The target was a MOSC domain-containing protein from Gammaproteobacteria.

Target sequence, possibly a single domain: MKKIIGKIDSLFLGVIEEELIKRSVKQLEFRLDGVIGDRHAGFERVTWEGDDKQVANTLRRNERQWSAVSSEELDEISEKMNLRVPLNAGDIGANFCVSGANNFSKLPKGTIFKFDSGVELIVEEYNPPCLGMSKNLAQKILDKNGNVLDETLFLQVAKYLRGLVGVVEVPGIIHKNDEFLIIPYTSPRWAKNQ

Starting minibinder: GKAAQKLFKKLRKFLKKLDNIAKKKVDKKQYKIAKKMIKDFMLVTNQFEKGDFDADDVQVLKQAGKEFDRKVPALAKDLREFYQLLKDYENQ

Here is the predicted structure of the unmutated complex.
Amino acid sequence: MKKIIGKIDSLFLGVIEEELIKRSVKQLEFRLDGVIGDRHAGFERVTWEGDDKQVANTLRRNERQWSAVSSEELDEISEKMNLRVPLNAGDIGANFCVSGANNFSKLPKGTIFKFDSGVELIVEEYNPPCLGMSKNLAQKILDKNGNVLDETLFLQVAKYLRGLVGVVEVPGIIHKNDEFLIIPYTSPRWAKNQ
Amino acid sequence: GKAAQKLFKKLRKFLKKLDNIAKKKVDKKQYKIAKKMIKDFMLVTNQFEKGDFDADDVQVLKQAGKEFDRKVPALAKDLREFYQLLKDYENQ
Repeated sequence: MKKIIGKIDSLFLGVIEEELIKRSVKQLEFRLDGVIGDRHAGFERVTWEGDDKQVANTLRRNERQWSAVSSEELDEISEKMNLRVPLNAGDIGANFCVSGANNFSKLPKGTIFKFDSGVELIVEEYNPPCLGMSKNLAQKILDKNGNVLDETLFLQVAKYLRGLVGVVEVPGIIHKNDEFLIIPYTSPRWAKNQ
Repeated sequence: GKAAQKLFKKLRKFLKKLDNIAKKKVDKKQYKIAKKMIKDFMLVTNQFEKGDFDADDVQVLKQAGKEFDRKVPALAKDLREFYQLLKDYENQ
């Protein structure tokens, strides 16, 4: 399998519960329960009425401890939205932005991000855009021509480009410009031949 | 497809019903919030009807429902039909 090398372009932390936007930081510290200081940290979450995992009010592991986007996909979103200034990962509520991985949002569950420092993160699923963020961006950003954005524009454009969520396998600290190995999940050979 | 068009028809019917329920059940301040969010549901439903509706779009609708439950908790029980319509669609 050909190795994919990702690079951390930027890092963001979301401490305020009511804010969709995350704030730029110099480093993120991962523990087994997620990003220290981030509002999405925790070992557990409780399911809700529309949850696709279990019936409502089931206590389960938190599979959404971090969120990541790629700079390539953000640039595509920004171009399709006709923005003067490209979106950064914090504008859409992500913890970190990755460059160097084509089709980042298509990486499968079980993909590992392995850093030289020993940090390991595991991809859990694709993170689709939400209406709340789409409306928030339309209220705050004008396009290149000075026009107000359609409230559903981000929702439409970011489909399949909005990034990934996952969990922490091995804790530690990451910094801007850290490189890491992306190991996409594939079925083991013996499982394919049986 | 046919299943998605059936869902959209049921969703629009439900949203009209929900507006009537909200008008009767919550005070004027909460109704303003509920009415705006119901309008948002309608907007998203109409936008999805124009494109290729898939499982990720279902998640968008579910997430909008979660936000409704948070902001208008008095109507959370009434919103259960919304989630059931989405579940029925997913099980086809």

Every structure and binding outcome below was predicted from modeled complexes of target and binder, and none was measured.

## Candidate 1: positions 36, 54 and 60

Under p.Lys36Glu, p.Asp54Leu and p.Val60Asp, predicted affinity fell far below that of the parent sequence, meaning the best design so far. Binder Lys36 had sat near the like charge of target Lys135, so glutamate looked reasonable there. However, the other changes removed the binder's Asp54 carboxylate, which engaged target Lys159 and Tyr160, and put a charge where Val60 had rested on target Leu155. The candidate could not be placed reliably on the target and was dropped.

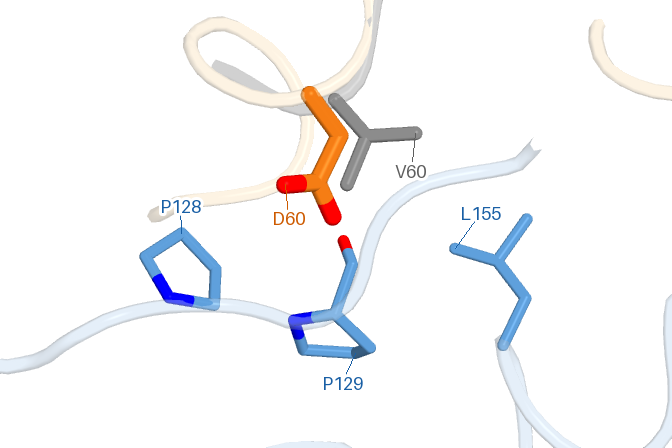
The p.Val60Asp change overlaid on the parent pose, with the old side chain gray, the new one orange, and target Pro128, Pro129 and Leu155 blue. Only one of the repeated predictions is pictured each time, with dashes for its possible hydrogen bonds; only those that persist from model to model count as bonds in the text.

## Candidate 2: position 54

Here p.Asp54Phe sharply lowered predicted binding. From its loop, binder Asp54 had formed a salt bridge with target Lys159 and a hydrogen bond with target Tyr160. A phenylalanine side chain can make neither, which probably explained the loss, although no trustworthy pose emerged to confirm it. The parent sequence stayed.

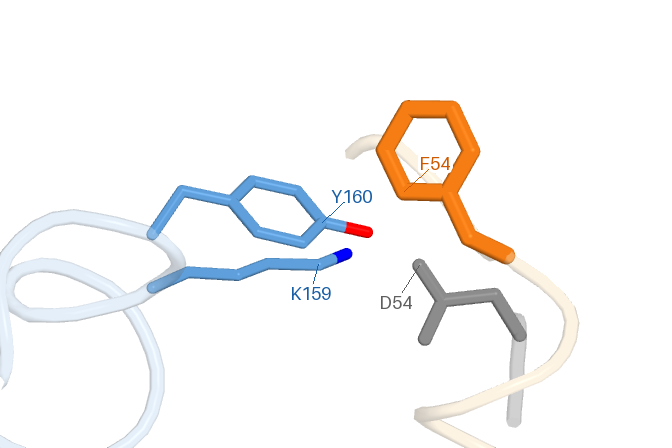
The p.Asp54Phe change beside target Lys159 and Tyr160.

## Candidate 3: position 83

Per the model, p.Tyr83Asn greatly lowered affinity for the target. Tyr83, in the binder's fourth helix, had lain against the target loop of Trp48, Glu49 and Gly50. Asparagine is polar but much smaller, and it likely could not cover the same surface. Its binding geometry was uncertain, and tyrosine was retained.

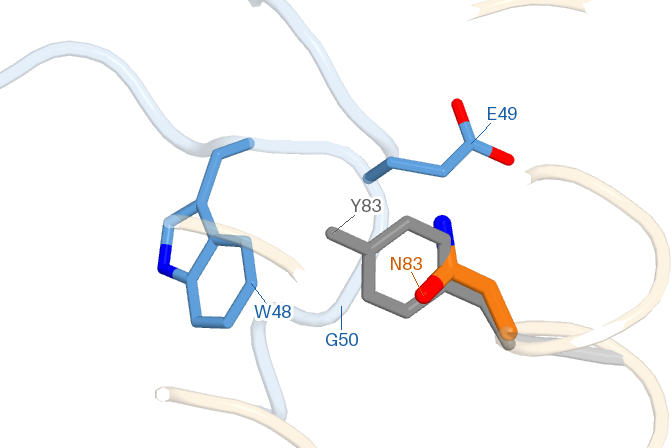
The p.Tyr83Asn change overlaid on the parent pose, near target Trp48, Glu49 and Gly50.

## Candidate 4: positions 57, 59 and 83

With p.Asp57Gln, p.Gln59Tyr and p.Tyr83Ser, expected affinity sank far below that of the parent sequence. In the binder's third helix, Asp57 gave up the charge that had paired with target Lys159, and a bulky ring replaced Gln59, which had only grazed target Asp52 and Pro128. The binder also lost its Tyr83 ring. No dependable complex emerged, the effects could not be separated, and all three changes were discarded.

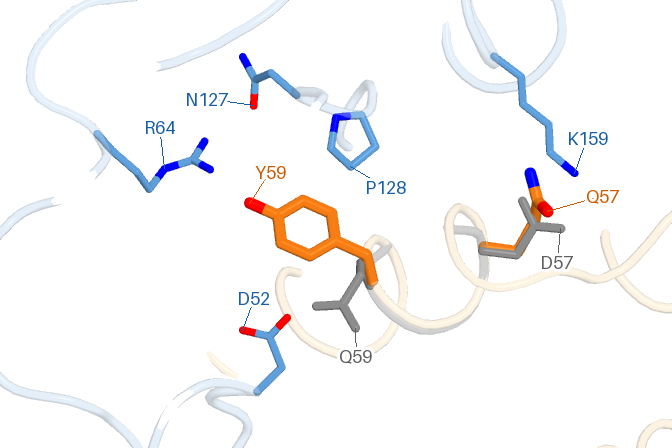
The p.Gln59Tyr and p.Asp57Gln changes overlaid on the parent pose, near target Asp52, Arg64, Asn127, Pro128 and Lys159.

## Candidate 5: position 52

For p.Asp52Tyr, the predicted effect on binding was a large decrease. Binder Asp52 had made a backbone hydrogen bond to target Lys159, a contact that did not by itself explain why the side chain mattered. Perhaps the large ring disturbed the binder loop that also carried Asp54, but the pose was too uncertain to tell. The change was not kept.

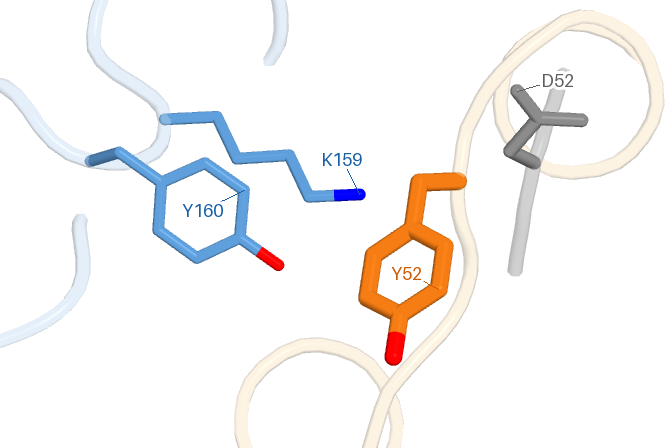
The p.Asp52Tyr change beside target Lys159 and Tyr160.

## Candidate 6: position 41

Computationally, the binder carrying p.Phe41Leu bound comparably to the parent sequence, which stayed in place. Neither residue at this site in the second helix touched the target consistently, so exchanging one hydrophobic side chain for another apparently mattered little.

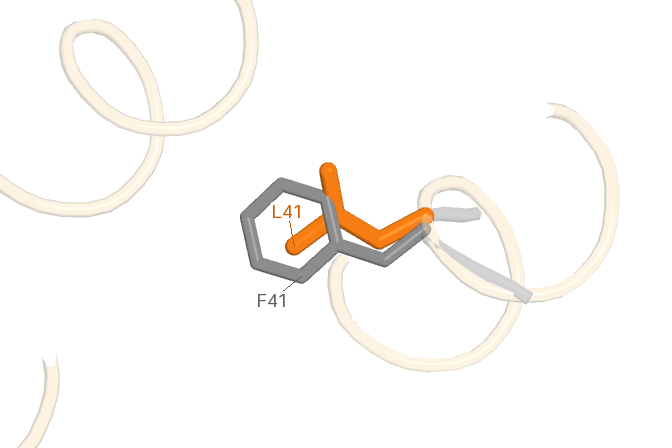
The p.Phe41Leu change, with no target residue near enough to draw.

## Candidate 7: positions 36, 47 and 83

Under p.Lys36Asn, p.Gln47Glu and p.Tyr83Asp, modeled affinity dropped steeply. The binder shed a positive charge near target Lys135, but acquired negative ones where Gln47 had hydrogen-bonded to target Gln156 and where Tyr83 had covered the target's Trp48 loop. Candidate 3 suggested that losing the tyrosine could have been enough. With no credible pose, the other two changes could not be judged, and the set was dropped.

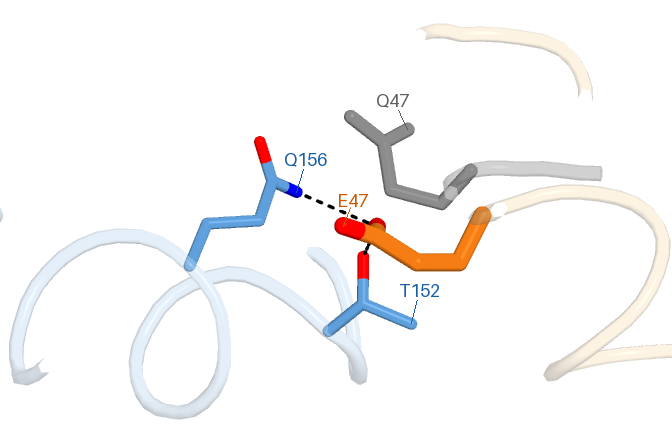
The p.Gln47Glu change beside target Thr152 and Gln156.

## Candidate 8: position 66

Here p.Lys66Met lowered predicted binding by a wide margin. Lys66, in the binder's third helix, had leaned against target Trp48. Methionine often sits well against aromatic rings too, so the old contact offered no clear explanation, and the candidate had no reliable pose to inspect. Lysine stayed.

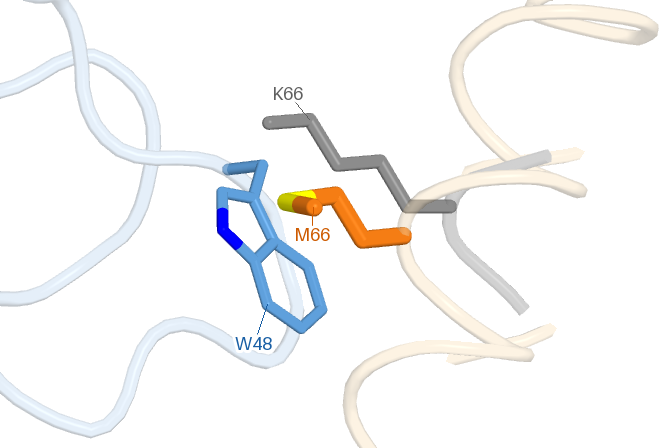
The p.Lys66Met change beside target Trp48.

## Candidate 9: positions 52, 63 and 69

Per the model, p.Asp52Asn, p.Gln63Asn and p.Asp69Glu together boosted affinity. In the binder's third helix, Asp69 had made no lasting contact, whereas the longer Glu69 reached target Trp48 and Glu49 and hydrogen-bonded to the latter's backbone. Binder Asn52 preserved the backbone bond to target Lys159, and position 63 remained at the fringe.

Elsewhere, binder Gln47 and Gln59 settled against target Thr152 and Pro128, respectively. Binder Asp40 no longer sat near the like charge of target Glu151, and binder Lys62 lost its hold on target Gly50. The extra reach of Glu69 was a plausible cause of the gain, though it was never tested alone. All three changes entered the parent sequence.

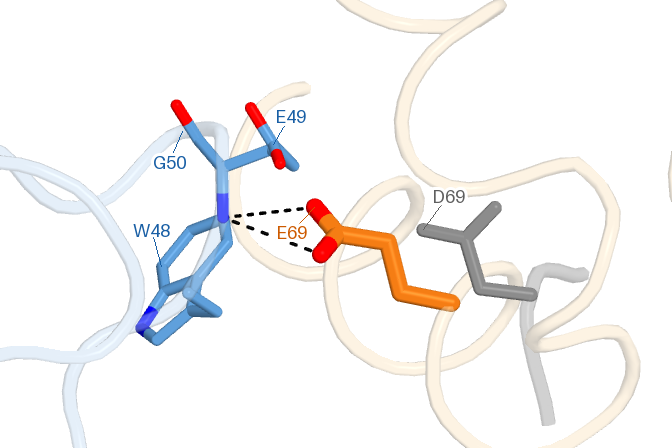
The p.Asp69Glu change beside target Trp48, Glu49 and Gly50.

## Candidate 10: position 83

The p.Tyr83Val variant's predicted affinity sank far below that of the new parent sequence. Valine is hydrophobic but short and branched, and it probably could not replace a broad ring lying across target Trp48, Glu49 and Gly50. As with asparagine, no convincing complex formed, suggesting that size and shape mattered here. Tyrosine was kept.

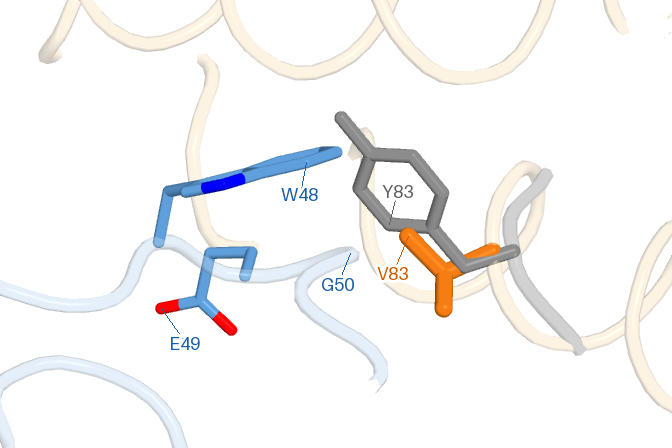
The p.Tyr83Val change overlaid on the parent pose, near target Trp48, Glu49 and Gly50.

## Candidate 11: position 44

For p.Val44Leu, the computed effect on binding was an increase. Val44, in the binder's second helix, had touched target Leu131 and Leu155. Leu44 touched only Leu131, but its binder neighbor Leu43 now met that residue too. Snugger hydrophobic packing around target Leu131 may have outweighed the losses, which included the hydrogen bond from binder Gln47 to target Gln156. The change was carried forward.

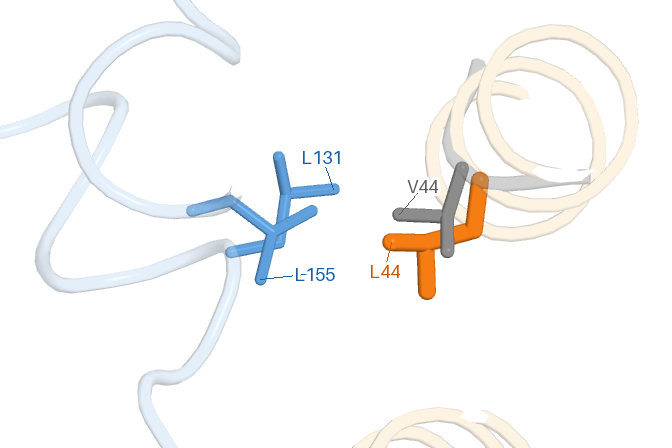
The p.Val44Leu change beside target Leu131 and Leu155.

## Candidate 12: position 56

Computationally, the binder carrying p.Asp56His bound far more favorably than the parent sequence. In that parent, Asp56 of the third helix had touched and hydrogen-bonded to target Tyr160. Histidine spread across target Tyr126, Pro129, Lys159 and Tyr160, with hydrogen bonds to Tyr126 and the Tyr160 backbone. A largely neutral ring probably suited this ring-rich patch better than a carboxylate did. Although binder Lys66 now lay near the like charge of target Arg64, the candidate became the parent sequence.

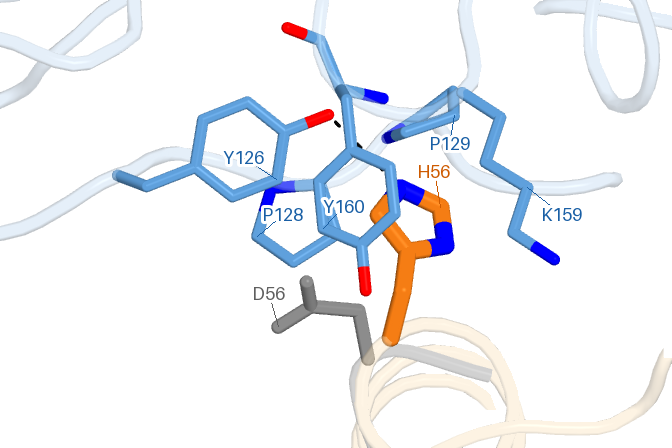
The p.Asp56His change among target Tyr126, Pro128, Pro129, Lys159 and Tyr160.

## Candidate 13: positions 47, 56 and 64

Under p.Gln47Leu, p.His56Val and p.Ala64Gln, predicted affinity went up. In the latest parent model, binder Gln47 had hydrogen-bonded to target Thr152 and Gln156, and Leu47 lay against both without those bonds. Binder Val56 kept only the packing against target Lys159 and Tyr160, while binder Gln64 brushed target Leu131 where alanine had made no regular contact. Binder Lys66 also ceased to crowd target Arg64.

The thinner set of contacts did not readily explain the gain. Nonpolar side chains cost less to pull out of water, which may have helped, but no single change could be credited. All three were kept, so histidine's hydrogen bonds were evidently dispensable in this combination.

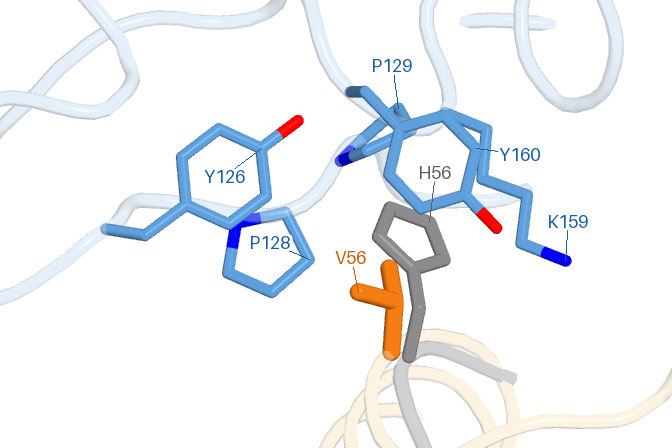
The p.His56Val change among target Tyr126, Pro128, Pro129, Lys159 and Tyr160.

## Candidate 14: positions 43, 46 and 77

Here p.Leu43Lys, p.Asn46Asp and p.Lys77Glu kept modeled binding about steady. Binder Leu43 had touched target Leu131, Glu151 and Thr152. Lysine kept Thr152 and formed a salt bridge with Glu151, but let go of Leu131. Binder position 46 stayed out of the interface, and Glu77 brought a like charge near target Glu49. Gains and losses may have canceled, and the parent sequence stood.

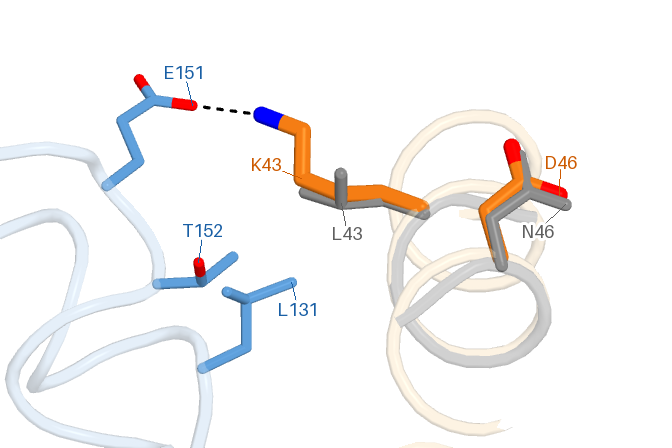
The p.Leu43Lys and p.Asn46Asp changes with target Leu131, Glu151 and Thr152.

## Candidate 15: positions 52, 60 and 77

Per the model, p.Asn52Asp, p.Val60Ile and p.Lys77Glu left affinity about the same. Binder position 52 held its backbone bond to target Lys159, and the larger Ile60 added target Pro129 to valine's contact with Leu155. Possibly offsetting this, binder Glu77 sat near target Glu49 and binder Lys66 near target Arg45, both like-charged pairs. None of the changes was adopted.

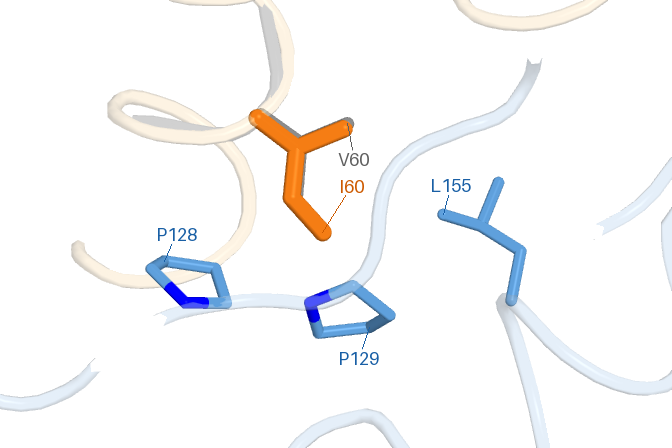
The p.Val60Ile change beside target Pro128, Pro129 and Leu155.

## Candidate 16: position 66

The p.Lys66Gln variant's expected affinity stayed level with that of the parent sequence, which was retained. Glutamine rested on target Trp48 as lysine had, so a positive charge seemed unnecessary. The contrast with methionine might reflect a preference for a polar tip, but the two were tested in different parent sequences.

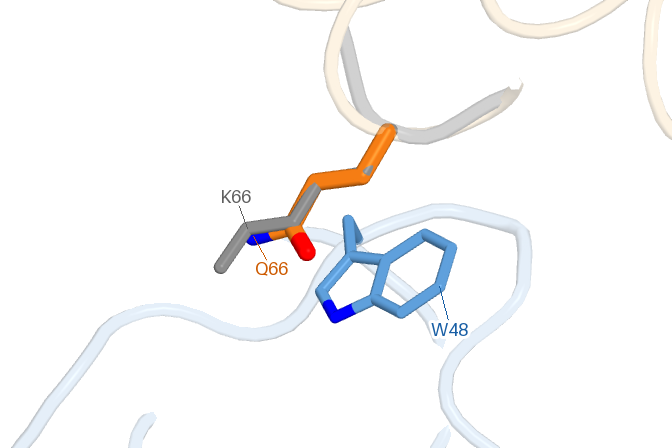
The p.Lys66Gln change beside target Trp48.

## Candidate 17: positions 20, 42 and 85

For p.Asn20Lys, p.Met42Phe and p.Leu85Phe, the prediction was essentially no change in binding. These sites in the binder's first, second and fourth helices made no persistent target contact before or after, which fit the flat result. The changes were set aside.

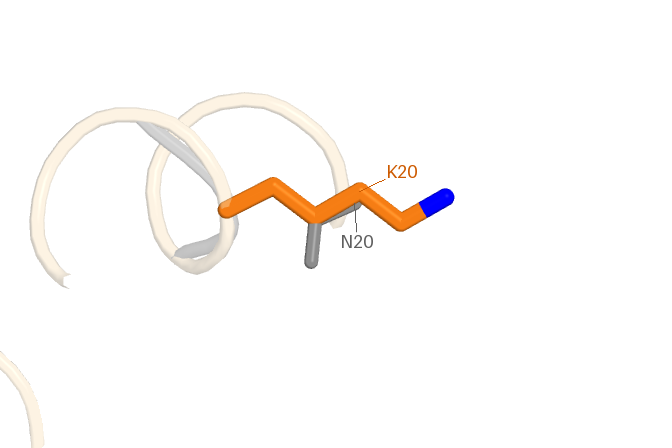
The p.Asn20Lys change, with no target residue near enough to draw.

## What the predictions favored

Candidate 13 was the best overall, with a confidently modeled interface and far better predicted binding than the start. Relative to that sequence, it carried p.Val44Leu, p.Gln47Leu, p.Asp52Asn, p.Asp56Val, p.Gln63Asn, p.Ala64Gln and p.Asp69Glu.

Final sequence: GKAAQKLFKKLRKFLKKLDNIAKKKVDKKQYKIAKKMIKDFMLLTNLFEKGNFDAVDVQVLKNQGKEFERKVPALAKDLREFYQLLKDYENQ

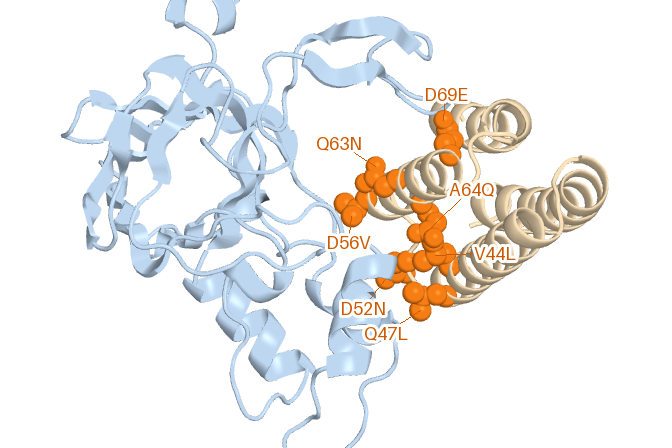
The final complex, with the target pale blue, the binder pale orange and side chains that differ from the start as orange spheres.

Against the target's helical surface of Leu131, Thr152, Leu155 and Gln156, the predictions favored hydrophobic binder residues: leucine at 43, 44 and 47, and valine at 60. Lysine at 43 and isoleucine at 60 were tolerated alongside other changes. Binder Asp40 bordered this patch with a salt bridge to target Lys135.

Around target Lys159 and Tyr160, the favored binder offered carboxylates at 54 and 57 and a small polar residue, asparagine or aspartate, at 52. At 56, histidine or valine was preferred to aspartate, although valine was tested only in combination.

At the target's Trp48 to Gly50 loop, the predictions favored binder Tyr83, accompanied by Glu69, Arg80 paired with target Glu49, and lysine or glutamine at 66. They argued most clearly against shrinking Tyr83, placing large aromatic rings at 52 or 54 and, at least in the starting binder, using methionine at 66.